# Fitting a nanobody to the helix and strand edge of a BolA-like protein

This site on a BolA-like protein from Pseudomonadota poses a mixed chemical problem. A helix bearing charged and polar side chains lies beside a strand with exposed backbone groups, and hydrophobic residues are scattered among them. A binder must cover the greasy surface while compensating polar groups for the water they lose.

Target sequence: MSHTPTLERISQALEPIFPIELRFTDYTRPEAGRAPAAGSLYHLFVISRRFEGLPKIDRHRIVYEYLKPFIGHGIHNINMTLLAPSESRH

Starting nanobody: QVQLVESGGGLVQPGGSLRLSCAASGFTFSDYRMNWVRQPPGKGLEWVSAIYPDGSTTYYADSVEGRFTIIRDNDKKMVYLQMTSLKTEDTAVYYCARVGKREGNTFTMRRKPEGQGTQVTVSS

Co-folded model of the target and the binder:
């Protein structure tokens, strides 16, 4: 069976960085019939204190390590927005 | 309208046991994954355990695995945390929290404690 990882499993995998806000969107089946921009089938938005003081590349590295079990097993492209609480607008 | 009320905390010696309870109201309890989180003295919130809506899958932080058990009763709208082999490091205020909601192709979570918590103190 073709497998899309549950959105809840992704959220659970990120608990070690204790997200205070998380939004995870699956664009593999877009409702409007238009695919997302090339190279992105998922979008992950995370606010975590773990990111405070870190450059973007270190944030991506941290998140990627926790999402490794899903890469190639239902997630092929993921676009990430990773913010510290001090960088949140809302 | 949403309420989560934690209870069952207390003072216990190392090696002891406690069972925490969380009473939920004001939302469709059986639709939500539930967490226990804790705040040790002078530190930020730390995730402890999670249980899926139907109780089929549970998760634990490495520091508590094998010692703590999360249980839910959807009929009574209750979550429990059975703690055994308690250590001084387990001293904290414990909160239950409902975890995000799935709407279509998006999962959204905004975490903040909604109850007062219950104090667990593990001390000789």

All structures and effects on binding here are computational predictions, not measurements. Numbering is sequential along each chain rather than by an antibody scheme. Every replacement is in the binder, and each mutant is compared with the baseline, the best design so far.

## Phe107→Arg/Arg111→Leu

Problem: What happens when the third binding loop, CDR3, gains a charge at one position and loses one at another?

Solution: The calculation disfavors this mutant. In the baseline, Phe107 lies against target Leu7, Glu8, Ser11 and Leu22, while Arg111 forms a salt bridge with target Glu15. The mutant has no reliable placement. Putting a charge between the target's leucines is plausibly costly, but neither replacement is tested alone.

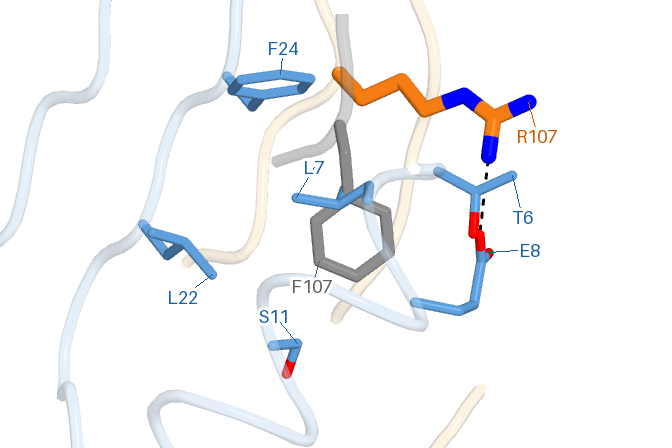
Phe107→Arg is shown with the old side chain gray, the new one orange, and target residues including Leu7, Ser11 and Leu22 blue. These views use one predicted model apiece and draw its polar contacts as dashes; the text goes by what most predictions agree on, which may be fewer bonds.

## Asn35→Lys/Gly104→Leu/Thr106→Leu/Arg110→His

Problem: Does a lysine at the end of CDR1 go well with a greasier CDR3?

Solution: The combination is disfavored, and its position on the target is uncertain. Baseline Asn35 and Thr106 hydrogen-bond to target Glu15 and Thr25, respectively, Arg110 pairs with target Glu21, and Gly104 only grazes target Leu7. Disturbing those polar links may explain the loss.

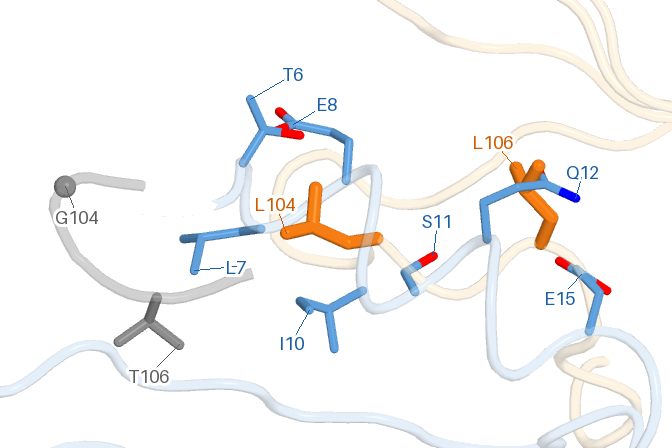
Gly104→Leu/Thr106→Leu is overlaid on the earlier pose, with target Leu7, Glu8, Ser11 and Glu15 among the residues drawn.

## Tyr59→Asn/Arg111→Ile

Problem: How do smaller side chains fare beside CDR2 and late in CDR3?

Solution: The result is about even, so the baseline stays. Asn59 gives up tyrosine's contact with target Gln12. Ile111 still touches target Phe18 but loses the Glu15 salt bridge and the hydrogen bonds to the target backbone. Met109 newly meets target Glu15, though the contacts do not clearly explain why so many losses are tolerated.

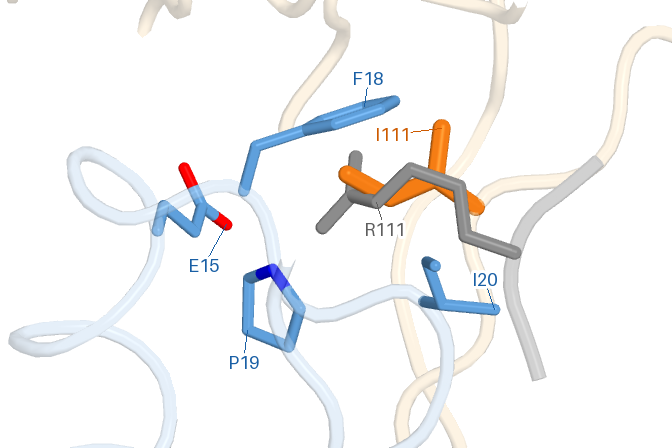
Arg111→Ile appears with target Glu15, Phe18, Pro19 and Ile20.

## Arg33→Tyr/Thr106→Glu/Phe107→Ile/Met109→Glu

Problem: What follows when CDR1 gains a ring while CDR3 loses one and acquires two acids?

Solution: This mutant is disfavored, with no dependable pose. Baseline Arg33 hydrogen-bonds to target Ser11 and the Glu8 backbone, and Met109 covers target Pro19 and Leu22. Glutamates probably suit this partly greasy, already acidic site poorly, although losing Arg33 or the Phe107 ring could also matter.

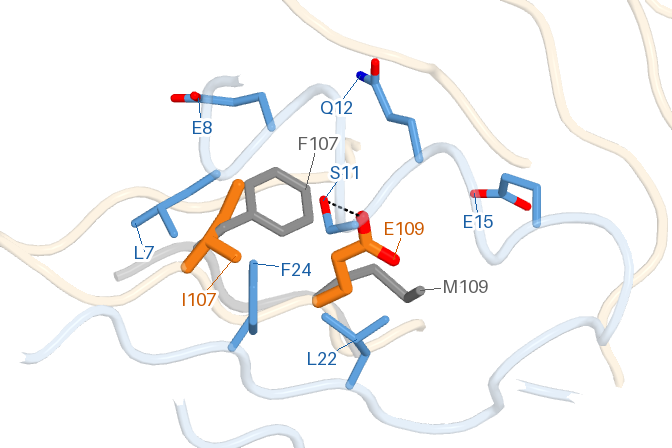
Phe107→Ile/Met109→Glu appears with target residues including Leu7, Glu15 and Leu22.

## Tyr52→Gly

Problem: What does removing an entire aromatic side chain from CDR2 do?

Solution: The calculation favors it, and Gly52 enters the baseline. Tyrosine only brushes target Glu8 and Arg9, and glycine makes no lasting contact. Packing against target Arg23 shifts from binder Thr106 to Thr108. The contacts offer little explanation; perhaps less bulk or a freer backbone lets the loop settle.

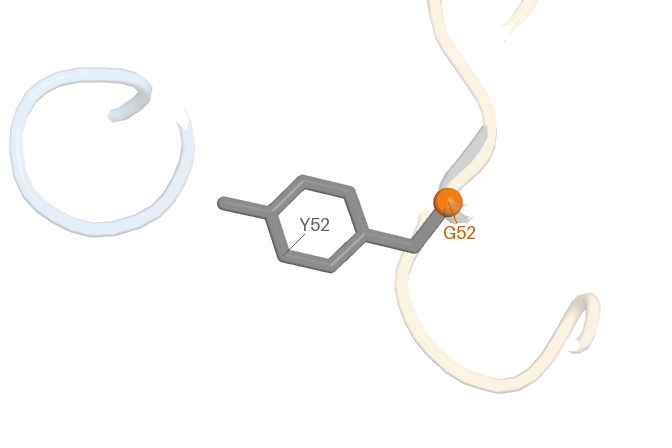
Tyr52→Gly is shown with the old binder laid onto the new pose and no target residue near enough to draw.

## Tyr59→Thr/Met109→Tyr

Problem: Can the binder give up a tyrosine beside CDR2 and take one into CDR3?

Solution: The pair is strongly disfavored. Baseline Tyr59 now scarcely reaches target Gln12, whereas Met109 rests on target Pro19 and Leu22. A rigid ring might fit poorly in these surroundings, but there is no trustworthy mutant pose to check.

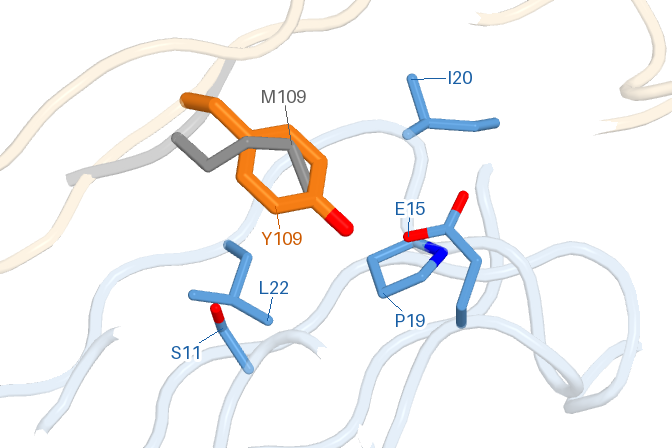
Met109→Tyr appears with target Ser11, Glu15, Pro19, Ile20 and Leu22.

## Arg33→Gln/Met109→Tyr

Problem: How does Tyr109 fare when paired with a neutral amide in CDR1?

Solution: This pairing is also disfavored, and no clear binding arrangement emerges. It alters both the Arg33 side chain that hydrogen-bonds to target Ser11 and the methionine covering target Pro19 and Leu22. Tyr109 is common to both losses, but neither isolates it.

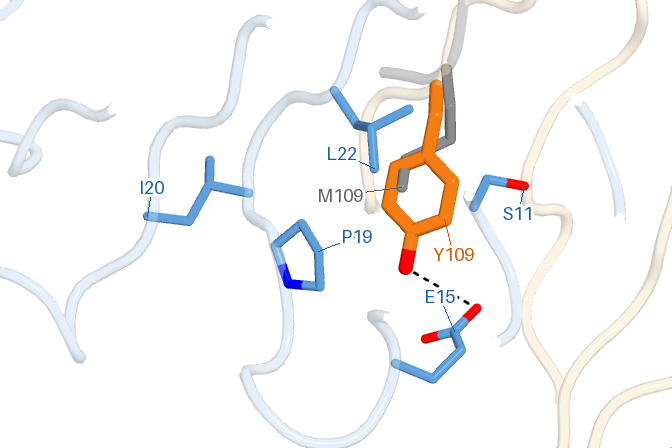
Met109→Tyr is drawn beside target residues including Glu15, Pro19 and Leu22.

## Lys101→Arg/Thr106→Glu/Phe107→Leu/Arg111→Tyr

Problem: What comes of changing these four CDR3 side chains together?

Solution: The calculation strongly disfavors the mutant and cannot place it reliably. Baseline Lys101 has no stable partner, but Thr106, Phe107 and Arg111 engage target Thr25, Leu7 and Glu15, respectively. A hydrogen bond, ring packing and a salt bridge are thus all at stake, and their costs cannot be separated.

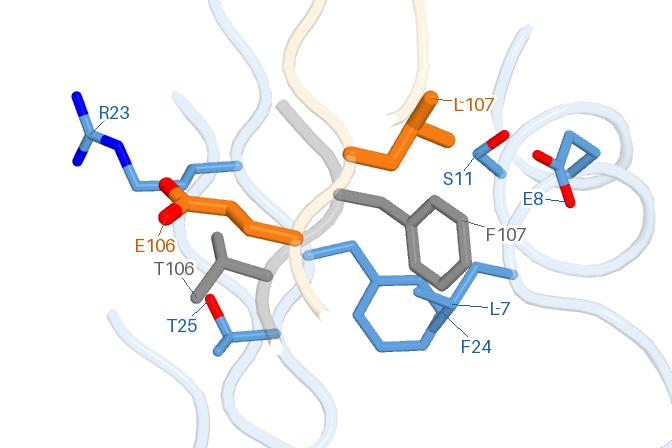
Phe107→Leu/Thr106→Glu appears with target residues including Leu7, Arg23, Phe24 and Thr25.

## Arg33→Gln/Tyr59→Thr/Met109→Tyr/Arg111→Tyr

Problem: What happens when these previously seen replacements meet in one mutant?

Solution: Together they are favored, and all four join the baseline. Gln33 hydrogen-bonds to target Gln12 and Glu15 instead of Ser11, and Thr59 sits against target Gln12. Tyr109 keeps methionine's contacts while adding packing and a hydrogen bond to target Glu15. Tyr111 gives up the salt bridge to that glutamate and lies on target Phe18. Elsewhere, binder Arg102 gains a salt bridge to target Glu8.

Each replacement has appeared in a disfavored mutant, so context seems to matter. One possibility is that removing Arg111 frees target Glu15 to accept neutral donors from Gln33 and Tyr109.

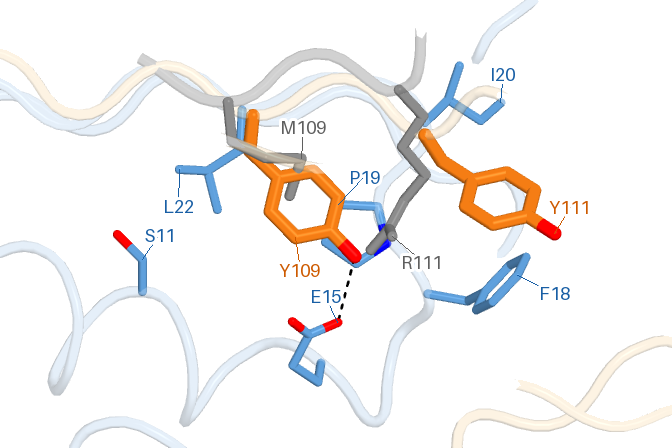
Met109→Tyr/Arg111→Tyr appears with target residues including Glu15, Phe18, Pro19 and Leu22.

## Thr59→Ser/Tyr109→Arg

Problem: How do a smaller alcohol and a long cation compare with the residues just adopted?

Solution: The calculation has no real preference, and the baseline stands. Ser59 keeps contact with target Gln12 and adds a hydrogen bond. Arg109 forms a salt bridge with target Glu15 while still covering Pro19 and Leu22. Its hydrocarbon stem and polar tip appear to do much the same job as tyrosine's ring and hydroxyl.

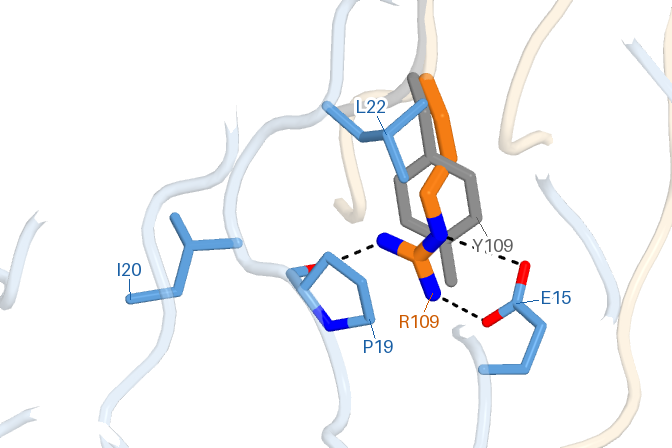
Tyr109→Arg appears with target Glu15, Pro19, Ile20 and Leu22.

## Ile51→Tyr/Asn105→Tyr/Tyr109→Leu/Arg110→Thr

Problem: What results from new rings in CDR2 and CDR3 alongside shorter side chains at 109 and 110?

Solution: The mutant is disfavored by a wide margin. Leu109 keeps its backbone bond to target Leu22 but loses packing there and all contact with Glu15. Thr110 cannot replace the salt bridge to target Glu21. Tyr105 reaches target Arg29, Glu31 and Ala32, apparently without compensating, while Tyr51, like isoleucine, merely skims target Gln12.

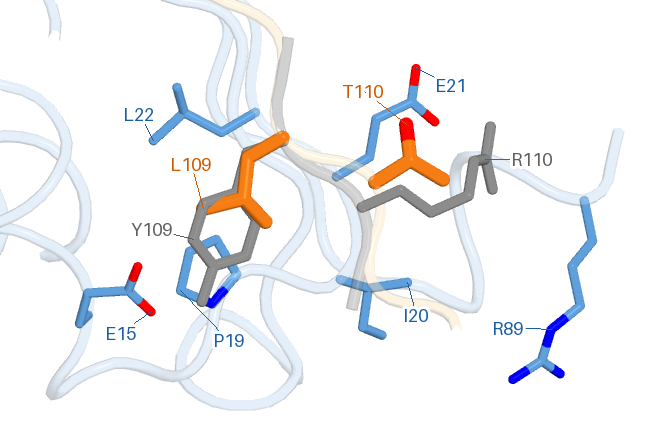
Tyr109→Leu/Arg110→Thr appears with target residues including Glu15, Pro19, Glu21 and Leu22.

## Thr57→Leu/Asn105→Ser

Problem: Does a greasier CDR2 residue combine well with a smaller polar one in CDR3?

Solution: Yes, the calculation favors the pair, which is carried forward. Thr57 touches only target Arg9, whereas Leu57 spreads across Glu8, Arg9 and Gln12 and makes a backbone hydrogen bond to Gln12. Ser105 retains backbone pairing with target Asp26 but loses asparagine's additional bond. Leucine's coverage of the helix is the likelier source of the gain, since even polar side chains offer hydrocarbon stems, but it is not isolated.

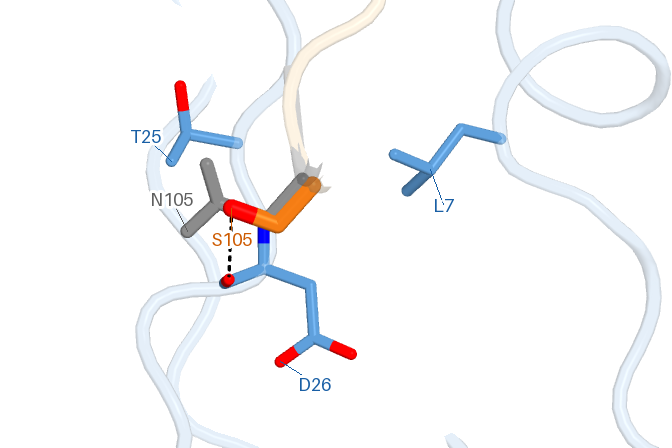
Asn105→Ser appears with target Leu7, Thr25 and Asp26.

## Leu57→Ile/Phe107→Asp

Problem: What if the branch point at 57 moves and the ring at 107 becomes an acid?

Solution: This is heavily disfavored, leaving no credible pose. Baseline Phe107 nestles against target Leu7, Glu8 and Ser11, where aspartate would remove hydrophobic surface and bring like charges together. Isoleucine may also fit the target helix less well than Leu57.

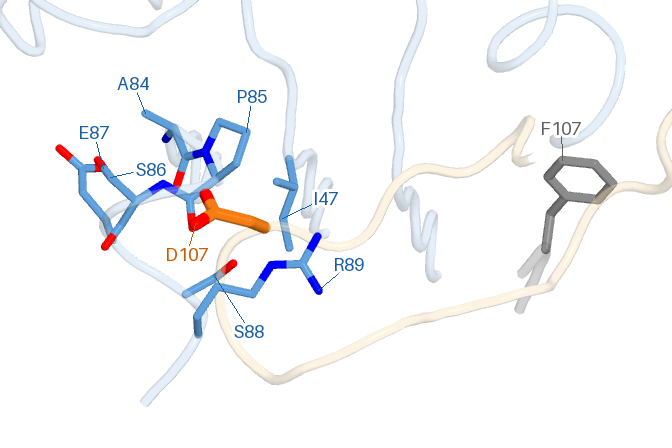
Phe107→Asp is overlaid on the earlier pose, with target Ile47 and Ala84 through Arg89 drawn.

## Gln33→Tyr/Leu57→Ile/Ser105→Glu/Tyr109→Thr

Problem: How does the design respond to these changes across all three loops?

Solution: The calculation strongly disfavors them and finds no convincing placement. Baseline Gln33 and Tyr109 both hydrogen-bond to target Glu15, and threonine is probably too short to do so from 109. Glu105 would also put an acid near target Asp26, while Ile57 reshapes a helix contact. Any of these could contribute.

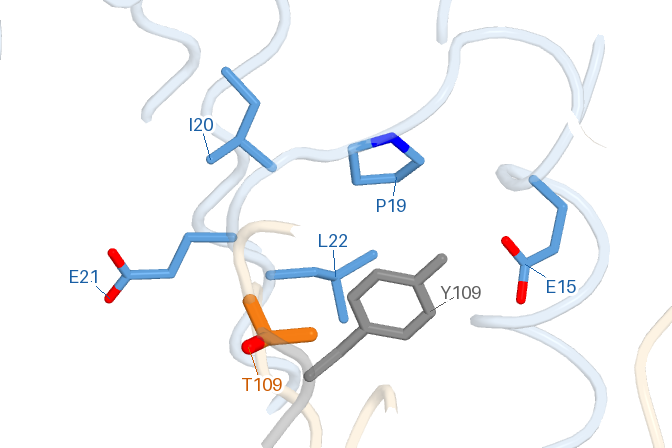
Tyr109→Thr is overlaid on the earlier pose beside target residues including Glu15, Pro19 and Leu22.

## Arg102→Met/Ser105→Asn

Problem: What happens when CDR3 loses a positive charge and regains its asparagine?

Solution: This mutant is favored and becomes the baseline. Met102 keeps arginine's packing against target Leu7 and Glu8 without the salt bridge. Asn105 restores the extra bond to the target Asp26 backbone and touches Ala32, and binder Thr106 again meets target Arg23. The salt bridge appears dispensable here, though either replacement could supply the gain.

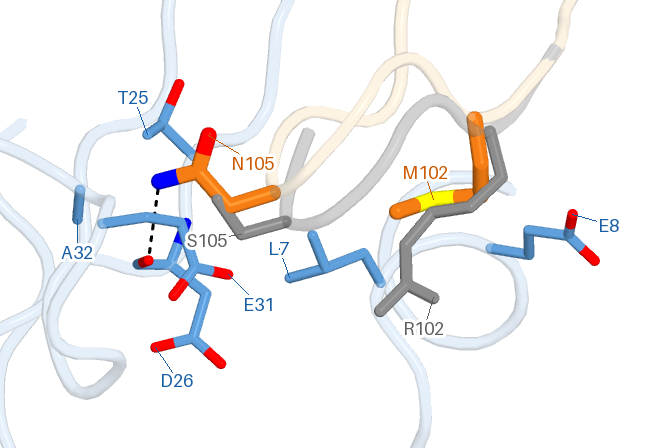
Arg102→Met/Ser105→Asn appears with target residues including Leu7, Glu8, Asp26 and Ala32.

## Tyr109→Gln

Problem: Can a flexible amide stand in for this CDR3 tyrosine?

Solution: Glutamine is strongly disfavored, and the pose becomes uncertain. Tyr109 hydrogen-bonds to target Glu15 while covering Pro19 and Leu22. Glutamine can also donate a hydrogen bond, so this single replacement suggests that polarity without enough reach and nonpolar surface is insufficient.

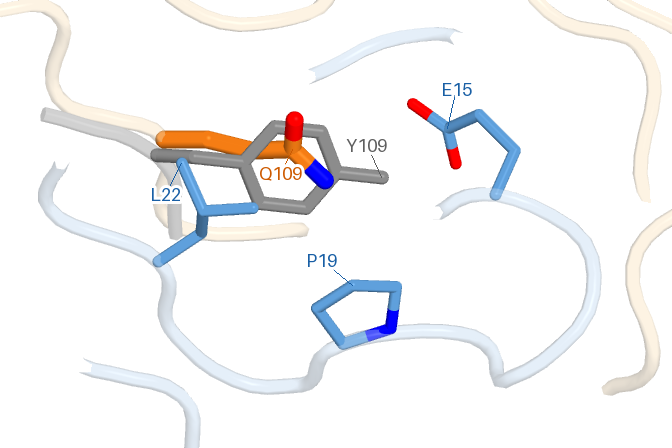
Tyr109→Gln appears with target Glu15, Pro19 and Leu22.

## Ile51→Leu

Problem: Does swapping isomers at the start of CDR2 matter?

Solution: The mutant is neither favored nor disfavored, so Ile51 stays. Both side chains only graze target Gln12, which fits the indifference. Nearby, binder Leu57 trades packing against that glutamine for a backbone hydrogen bond.

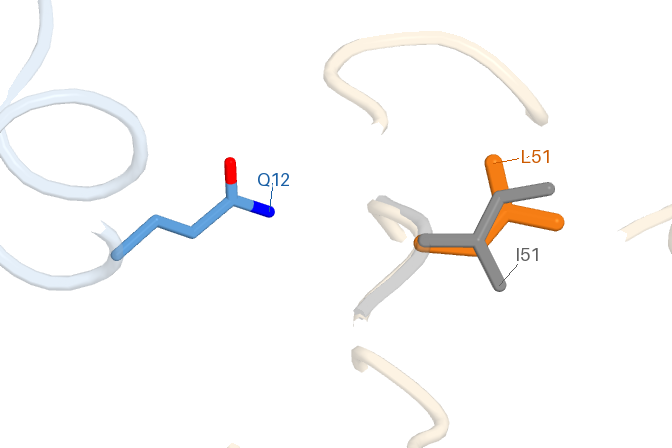
Ile51→Leu appears with target Gln12.

## Arg33→Gln/Tyr52→Gly/Thr57→Leu/Tyr59→Thr/Arg102→Met/Met109→Tyr/Arg111→Tyr

The best design overall is the baseline reached with Arg102→Met/Ser105→Asn, which carries these net replacements. The calculation favors it greatly over the start and predicts its interface confidently.

Final sequence: QVQLVESGGGLVQPGGSLRLSCAASGFTFSDYQMNWVRQPPGKGLEWVSAIGPDGSLTTYADSVEGRFTIIRDNDKKMVYLQMTSLKTEDTAVYYCARVGKMEGNTFTYRYKPEGQGTQVTVSS

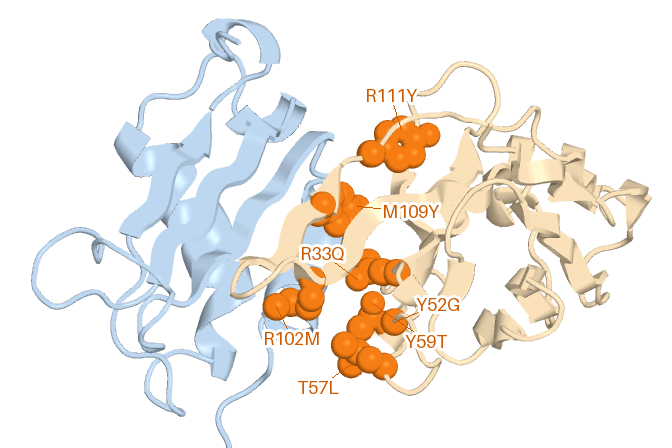
The final complex shows the target pale blue, the binder pale orange, and side chains that differ from the start as orange spheres.

## What this target wants

The predictions favor a CDR3 that runs along the target strand, with binder positions 105, 107, 109 and 111 pairing backbone to backbone with target Asp26, Phe24, Leu22 and Ile20. Phe107 supplies a ring between helix and strand, while Thr106 and Arg110 give target Thr25 and Glu21 polar partners. Every mutant altering these three is disfavored, though always with other replacements present.

Position 109 suits a long side chain that covers target Pro19 and Leu22. Methionine does this, and tyrosine or arginine also bonds to target Glu15. Tyr109 is favored when it arrives with Gln33, Thr59 and Tyr111, but not in the pairs tried.

Along the target helix, the favored design offers hydrogen bonds from Gln33 and Asn35 and nonpolar surface from Leu57 and Met102, with glycine preferred to tyrosine at 52. Binder Val37, Leu45, Trp47 and Tyr111 gather around target Phe18.

The predictions argue most directly against glutamine at 109. With less certainty, they also discourage short or acidic residues there, a charge at 107, and glutamate at 105 or 106.